# Nanobody substitutions against a Bacillota nucleotidyltransferase domain

The target was a nucleotidyltransferase domain-containing protein from Bacillota. Its site combined an acidic patch, an aromatic loop and neighboring helices.

Target sequence: MVRSFAEAAAVIRTTVMDKYPQVSRAFIFGSFADGVQTADSDLDVLIETRVAMGLSFLSLIQDIERAAGLVVDVITTRQALELESKFGYEITKKARIVYERAED

Starting nanobody: QVQLVESGGGLVQAGGSLRLSCAASGFTLRNLFLHWYRQAPGKEREWVAAIYSGGSLIHYADSVKGRFTISRDNAKNTVYLQMNSLKPEDTAVYYCNVLRFIGEDGKIDYWGQGTQVTVSS

The predicted pose of the binder on its target:
Amino acid sequence: MVRSFAEAAAVIRTTVMDKYPQVSRAFIFGSFADGVQTADSDLDVLIETRVAMGLSFLSLIQDIERAAGLVVDVITTRQALELESKFGYEITKKARIVYERAED
Amino acid sequence: QVQLVESGGGLVQAGGSLRLSCAASGFTLRNLFLHWYRQAPGKEREWVAAIYSGGSLIHYADSVKGRFTISRDNAKNTVYLQMNSLKPEDTAVYYCNVLRFIGEDGKIDYWGQGTQVTVSS
């Protein structure tokens, strides 16, 4: 079970790099990004996609949950921007990048 | 079936306090964006407060910042709105809203039936 930002970042990076080419960038937000995570915290992941993932979106969540050993929440940058516009959430401002795909 | 039931409204003097509750059934408070809205007679419904189910992302409308506190209790599957220093302008029906994202493109909104808050001067 991951307990730190560094451990979570490594899991996300390893999971996304070869298996999920649809993901251009990945970030951590929420308690893990703020350094206030507890044993009961979810791991909150923000992804930027260049193409639709379809069913691979569920597979991504499951793979990260399996590797991290805790509940994982994934939203897209489009969803985050919508939330920020409507409700003032500071998701993208506080998100910390953990993976960026090389230019293709 | 998902249901949201608000309670805790009532009549209170200006400067007073109320605590609203929103009990959820048919789902757990995970992966959910939780909101309080309010609607005064003849006005549009307005957003008041927001909390992500993980509890680390909390935001308020400027009109209530510093006076209202949103919180959640996952064991009771309940969201709260503590309202302090109430003003007549806070008089409205208060609604609980849950927003759930479905995959990368979908979303579902759930709404409660509302609870009346009346603040007398």

The structures were modelled rather than measured, so every effect on binding is a prediction. Numbering runs sequentially along each chain, without an antibody scheme.

## The aromatic loop and helical face

The first mutant gave the nanobody tyrosine in place of Phe33, and arginine in place of both Tyr52 and Glu104. Predicted affinity fell sharply. No reliable pose emerged, leaving the cause uncertain. Originally, Tyr52 had hydrogen-bonded to target Asp44 and Asp73, and Glu104 to the backbone of target Met53 and Gly54.

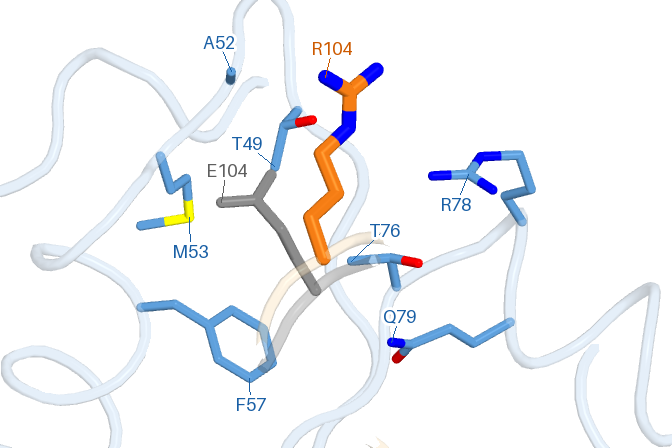
Arginine in place of Glu104 near target Met53, Phe57 and Gln79, with the old side chain gray, the new orange and target residues blue. Throughout, dashed lines are the polar contacts of just the one model drawn; the text goes by what most predictions agree on, which may be fewer bonds.

Glutamine in place of Phe33, arginine of Ser56, aspartate of Phe101 and lysine of Gly106 brought a large predicted loss. Again the pose was unresolved. Both phenylalanines had touched target Leu83, so polar replacements plausibly suited that greasy surface poorly.

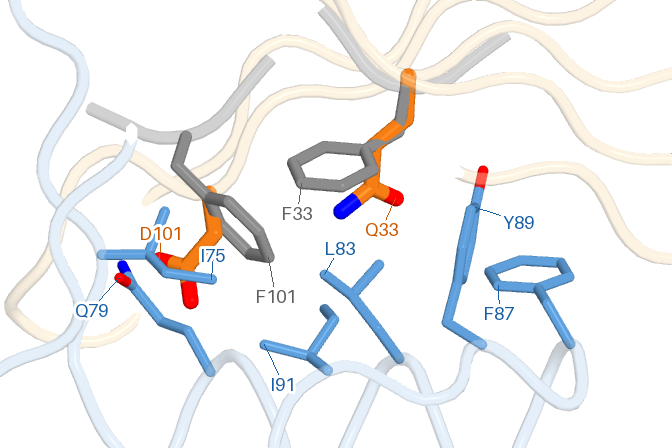
Aspartate in place of Phe101 and glutamine of Phe33, overlaid on the earlier pose beside target Ile75, Leu83 and Tyr89.

With valine in place of both Ile51 and Leu57, leucine of Phe101 and glutamine of Gly103, the modelled interface deteriorated badly. The valines kept their predecessors' contacts, but Leu101 missed target Leu83, and position 103 lost its backbone hydrogen bond to target Gln79. The nanobody's Tyr52 also lost its hydrogen bonds.

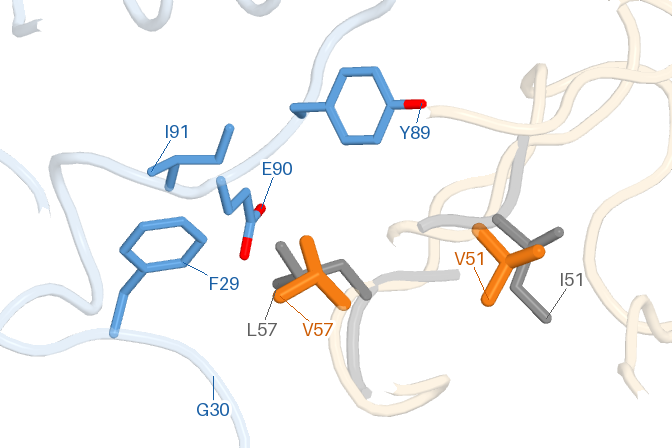
Valine in place of Leu57 and Ile51, near target Phe29 and Tyr89.

Proline in place of Arg30 with methionine in place of Phe101 was predicted to be neutral. Position 30 lost its salt bridge to target Asp42, and Met101 reached target Ile75 and Gln79 but not Leu83. Neither lost contact appeared essential, and the starting nanobody remained the working design.

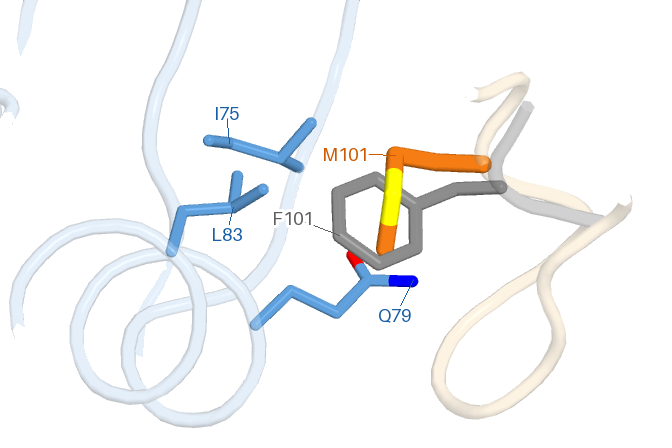
Methionine in place of Phe101, beside target Ile75, Gln79 and Leu83.

## The acidic patch and its borders

Lysine in place of Tyr52 with serine in place of Gly106 left predicted affinity about level. Lysine traded tyrosine's hydrogen bonds to target Asp44 and Asp73 for salt bridges, but gave up packing on Phe29, perhaps an even exchange. Neither substitution was kept.

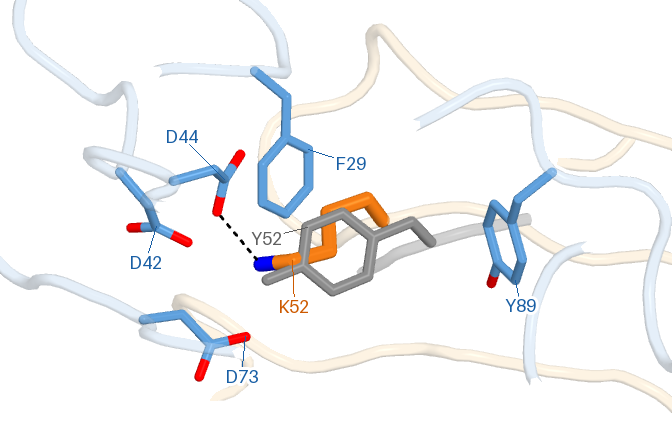
Lysine in place of Tyr52, near target Phe29, Asp44 and Asp73.

The calculation strongly disfavored methionine in place of Arg30 with valine in place of Phe33. No dependable pose was found. Since an earlier mutant had tolerated losing Arg30, the likelier problem was removing the ring that rested on target Leu83 and Tyr89.

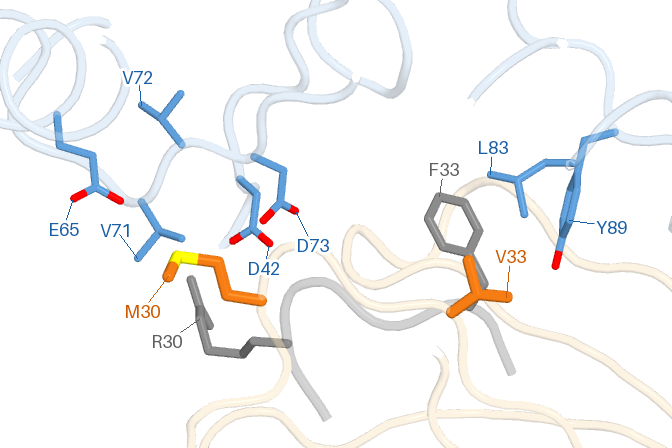
Methionine in place of Arg30 and valine of Phe33, with target Asp42, Leu83 and Tyr89.

Tyrosine in place of Phe33, glutamate of Gly54 and arginine of Gly55 produced a predicted gain and became the working design. Tyr33 preserved the ring's packing while adding a hydrogen bond to target Asp73, a sensible fit where greasy and acidic surfaces met. Arg55 newly reached target Val36 and Thr38, whereas Glu54 made no lasting contact. The credit could not be divided.

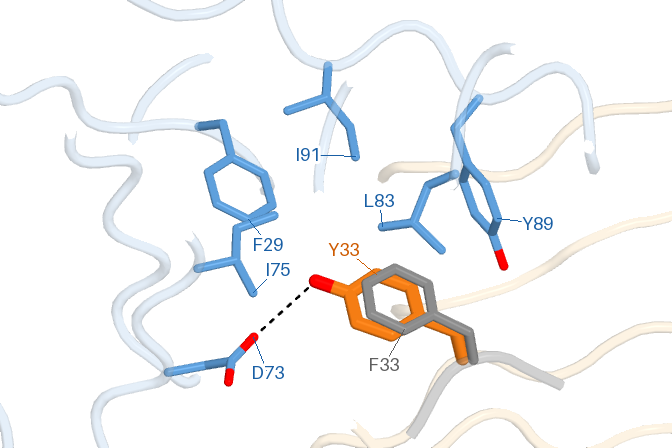
Tyrosine in place of Phe33, among target Asp73, Leu83 and Tyr89.

Next came phenylalanine in place of Tyr33, methionine of Leu34, serine of Tyr52 and tyrosine of Glu104, and predicted affinity dropped steeply. Positions 33 and 52 both lost their hydrogen bonds to the acidic patch. Tyr104 found target Thr49 but abandoned the Met53 and Gly54 backbone, so several polar anchors vanished together.

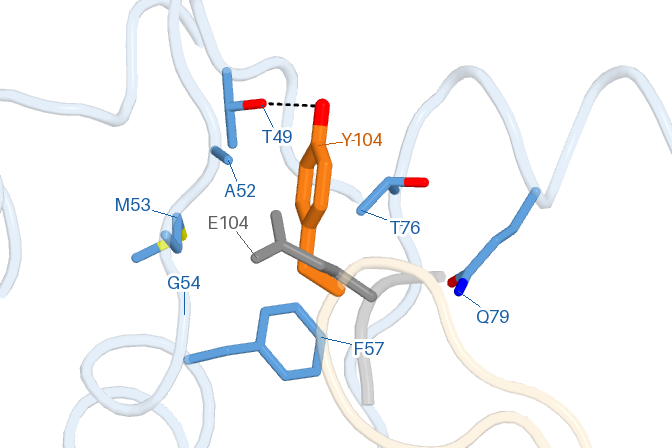
Tyrosine in place of Glu104, near target Thr49, Met53 and Gly54.

Lysine in place of Tyr52, now with arginine in place of Lys107, was predicted to be beneficial, and both were carried forward. Lys52 formed salt bridges with target Asp44 and Asp73, Arg107 maintained the one to Glu82, and the nanobody's Asn31 gained hydrogen bonds to target Asp42 and Val72. Because Lys52 had appeared in a neutral mutant, the gain may have depended on Arg107 or the changed background.

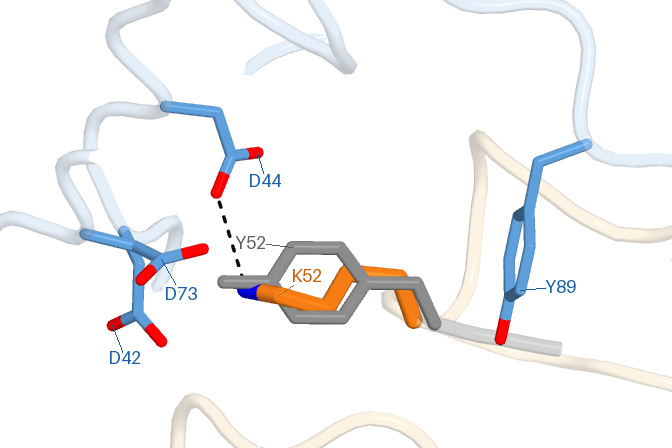
Lysine in place of Tyr52, beside target Asp42, Asp44 and Asp73.

## Around the target's Phe87 and Tyr89

A mutant with valine in place of Tyr33, threonine of Ala50, glutamate of Arg55 and phenylalanine of His59 suffered a large predicted loss. Val33 no longer engaged the target, and Glu55 only grazed target Thr38. Phe59, lacking histidine's nitrogens, could not keep its hydrogen bonds to the backbone of target Gly88 and Glu90.

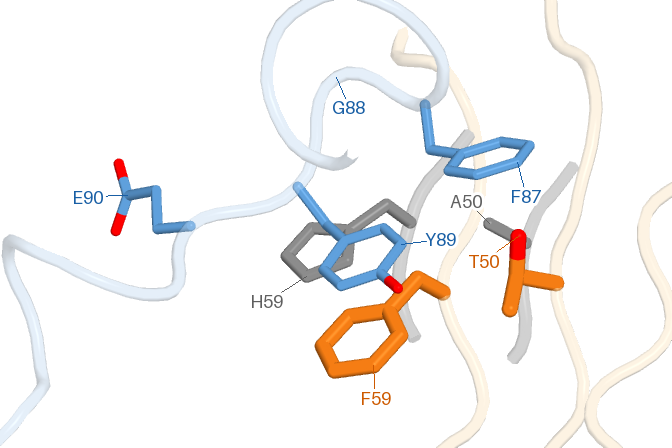
Phenylalanine in place of His59 and threonine of Ala50, along target Gly88, Tyr89 and Glu90.

Glycine in place of Tyr33, phenylalanine of Leu34, glutamine of Leu99 and tryptophan of Phe101 were together predicted to be highly deleterious. Gly33 surrendered all of tyrosine's contacts, and Trp101, despite its size, lost target Ile75 and Leu83. New packing by Gln99 on target Phe87 apparently could not compensate.

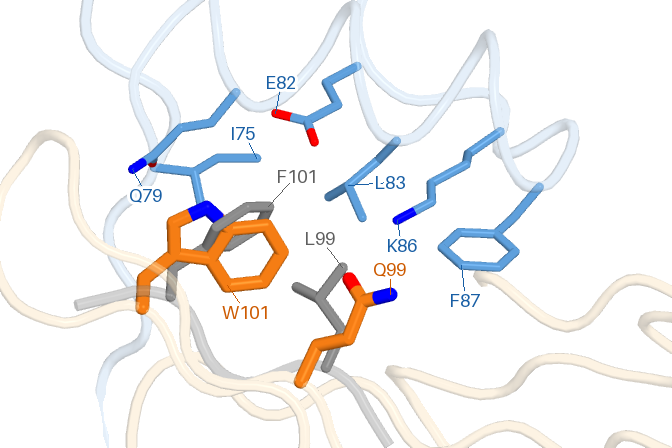
Tryptophan in place of Phe101 and glutamine of Leu99, near target Gln79, Leu83 and Phe87.

## Contacts across the CDR loops

The modelled interface deteriorated with proline in place of Arg55, glutamine of Glu104 and arginine of Gly106. Pro55 touched target Val36 but not Thr38, and Arg106 found no partner. Gln104 gained a hydrogen bond to target Thr49 but lost that to Gly54, whose backbone may suit a carboxylate better.

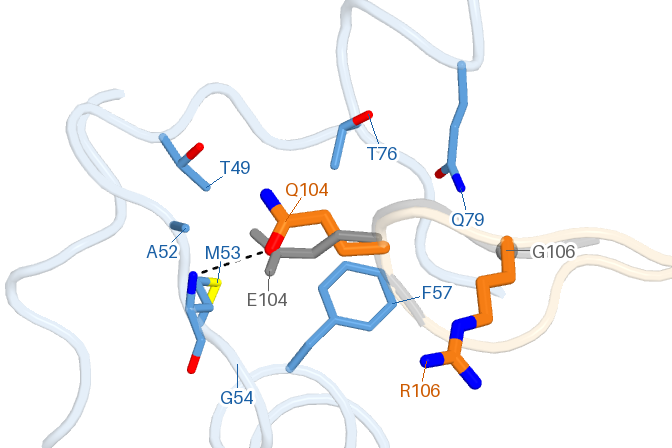
Glutamine in place of Glu104 and arginine of Gly106, near target Thr49, Met53 and Gly54.

Predicted affinity also fell with phenylalanine in place of Asn31, lysine of Ala50, glutamine of Asn97 and valine of Leu99. Phe31 kept asparagine's packing without its hydrogen bonds. Lys50 bonded to the backbone of target Phe87 and Gly88, but framework Tyr37 and Trp47 lost Phe87, suggesting crowding. The bond from Tyr33 to target Asp73 also disappeared.

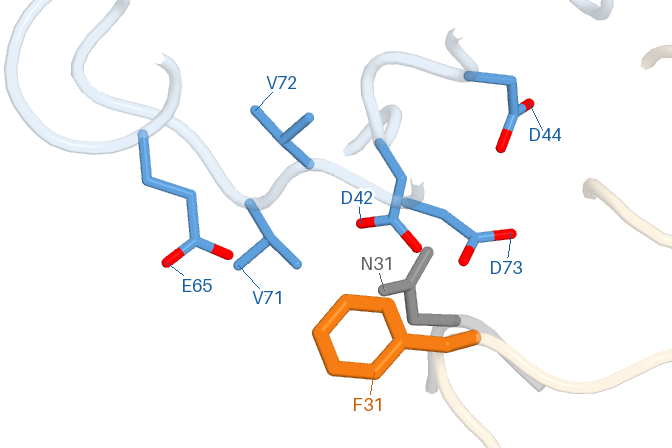
Phenylalanine in place of Asn31, beside target Asp42, Val71 and Asp73.

Proline in place of Leu99 with serine in place of Arg107 was heavily disfavored by the calculation. Serine lost the salt bridge to target Glu82. Leu99 had hardly contacted the target, but proline may have distorted CDR3, and Tyr33 again lost its hydrogen bond.

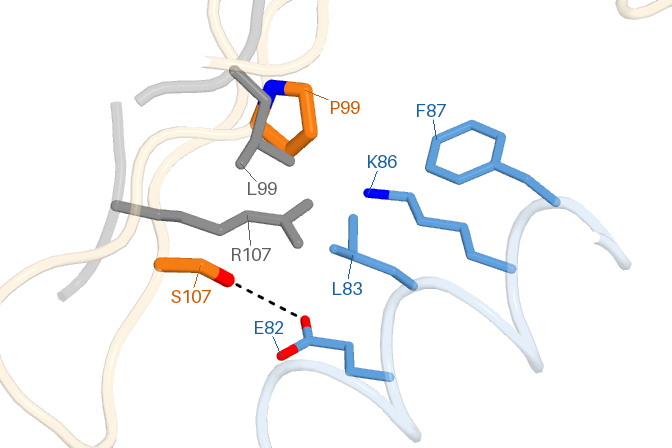
Serine in place of Arg107 and proline of Leu99, near target Glu82, Leu83 and Phe87.

With isoleucine in place of Leu29, glycine of Asn31, serine of Gly106 and glutamate of Asp109, the modelled interface improved, making this the working design. The new residues explained little directly, since they made at most glancing contact and Gly31 shed asparagine's hydrogen bonds. However, Tyr33 gained packing on target Asp73 and Ile75, and Arg30 moved its salt bridge from target Asp42 to Asp40. Perhaps glycine let CDR1 settle differently.

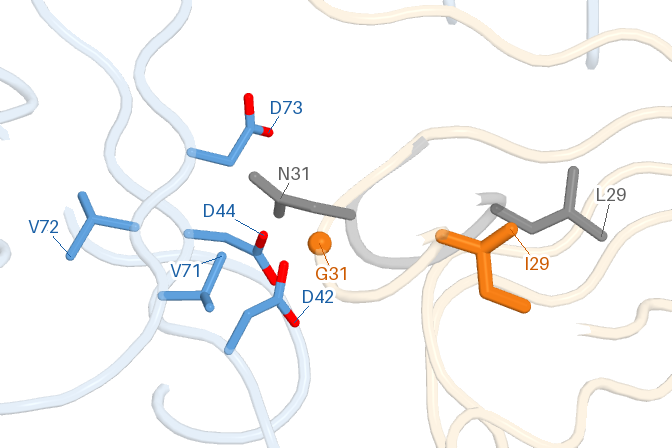
Glycine in place of Asn31 and isoleucine of Leu29, near target Asp42, Val71 and Asp73.

Restoring tyrosine in place of Lys52, glycine of both Glu54 and Arg55, and lysine of Arg107 caused a large predicted loss. Salt bridges from position 52 to target Asp42, Asp44 and Asp73 gave way to hydrogen bonds with the latter pair. Gly55 lost target Val36 and Thr38, and Tyr33 lost Asp73, suggesting that these neighboring contacts supported one another.

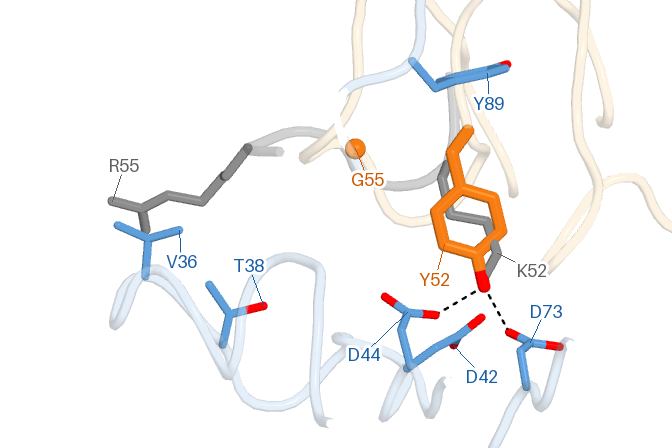
Tyrosine in place of Lys52 and glycine of Arg55, with target Val36, Thr38, Asp44 and Asp73.

## The whole interface

The best design carried Ile29, Gly31, Tyr33, Lys52, Glu54, Arg55, Ser106, Arg107 and Glu109. Its predicted affinity was far above the starting nanobody's, with a confidently modelled interface.

Final sequence: QVQLVESGGGLVQAGGSLRLSCAASGFTIRGLYLHWYRQAPGKEREWVAAIKSERSLIHYADSVKGRFTISRDNAKNTVYLQMNSLKPEDTAVYYCNVLRFIGEDSRIEYWGQGTQVTVSS

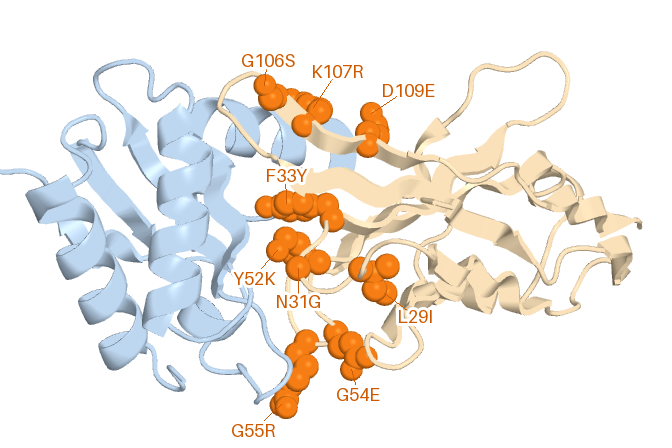
The final complex, with the target pale blue, the nanobody pale orange and substituted side chains as orange spheres.

The predictions favored a tyrosine at nanobody position 33, spanning target Asp73, Leu83 and Tyr89. They also favored, in combination, Lys52 against the acidic patch, Arg55 on target Val36 and Thr38, and Arg107 opposite target Glu82. Framework aromatics covered target Phe87, His59 and Glu104 bonded to exposed backbone, and hydrophobic Phe101 lay on the helical face, where methionine was tolerated.

Because substitutions came in groups, these preferences remained inferences. The calculations argued against nonaromatic residues at 33, serine at 52 or 107, a long side chain at 50, proline at 99, and giving up the backbone bonding of His59 or Glu104.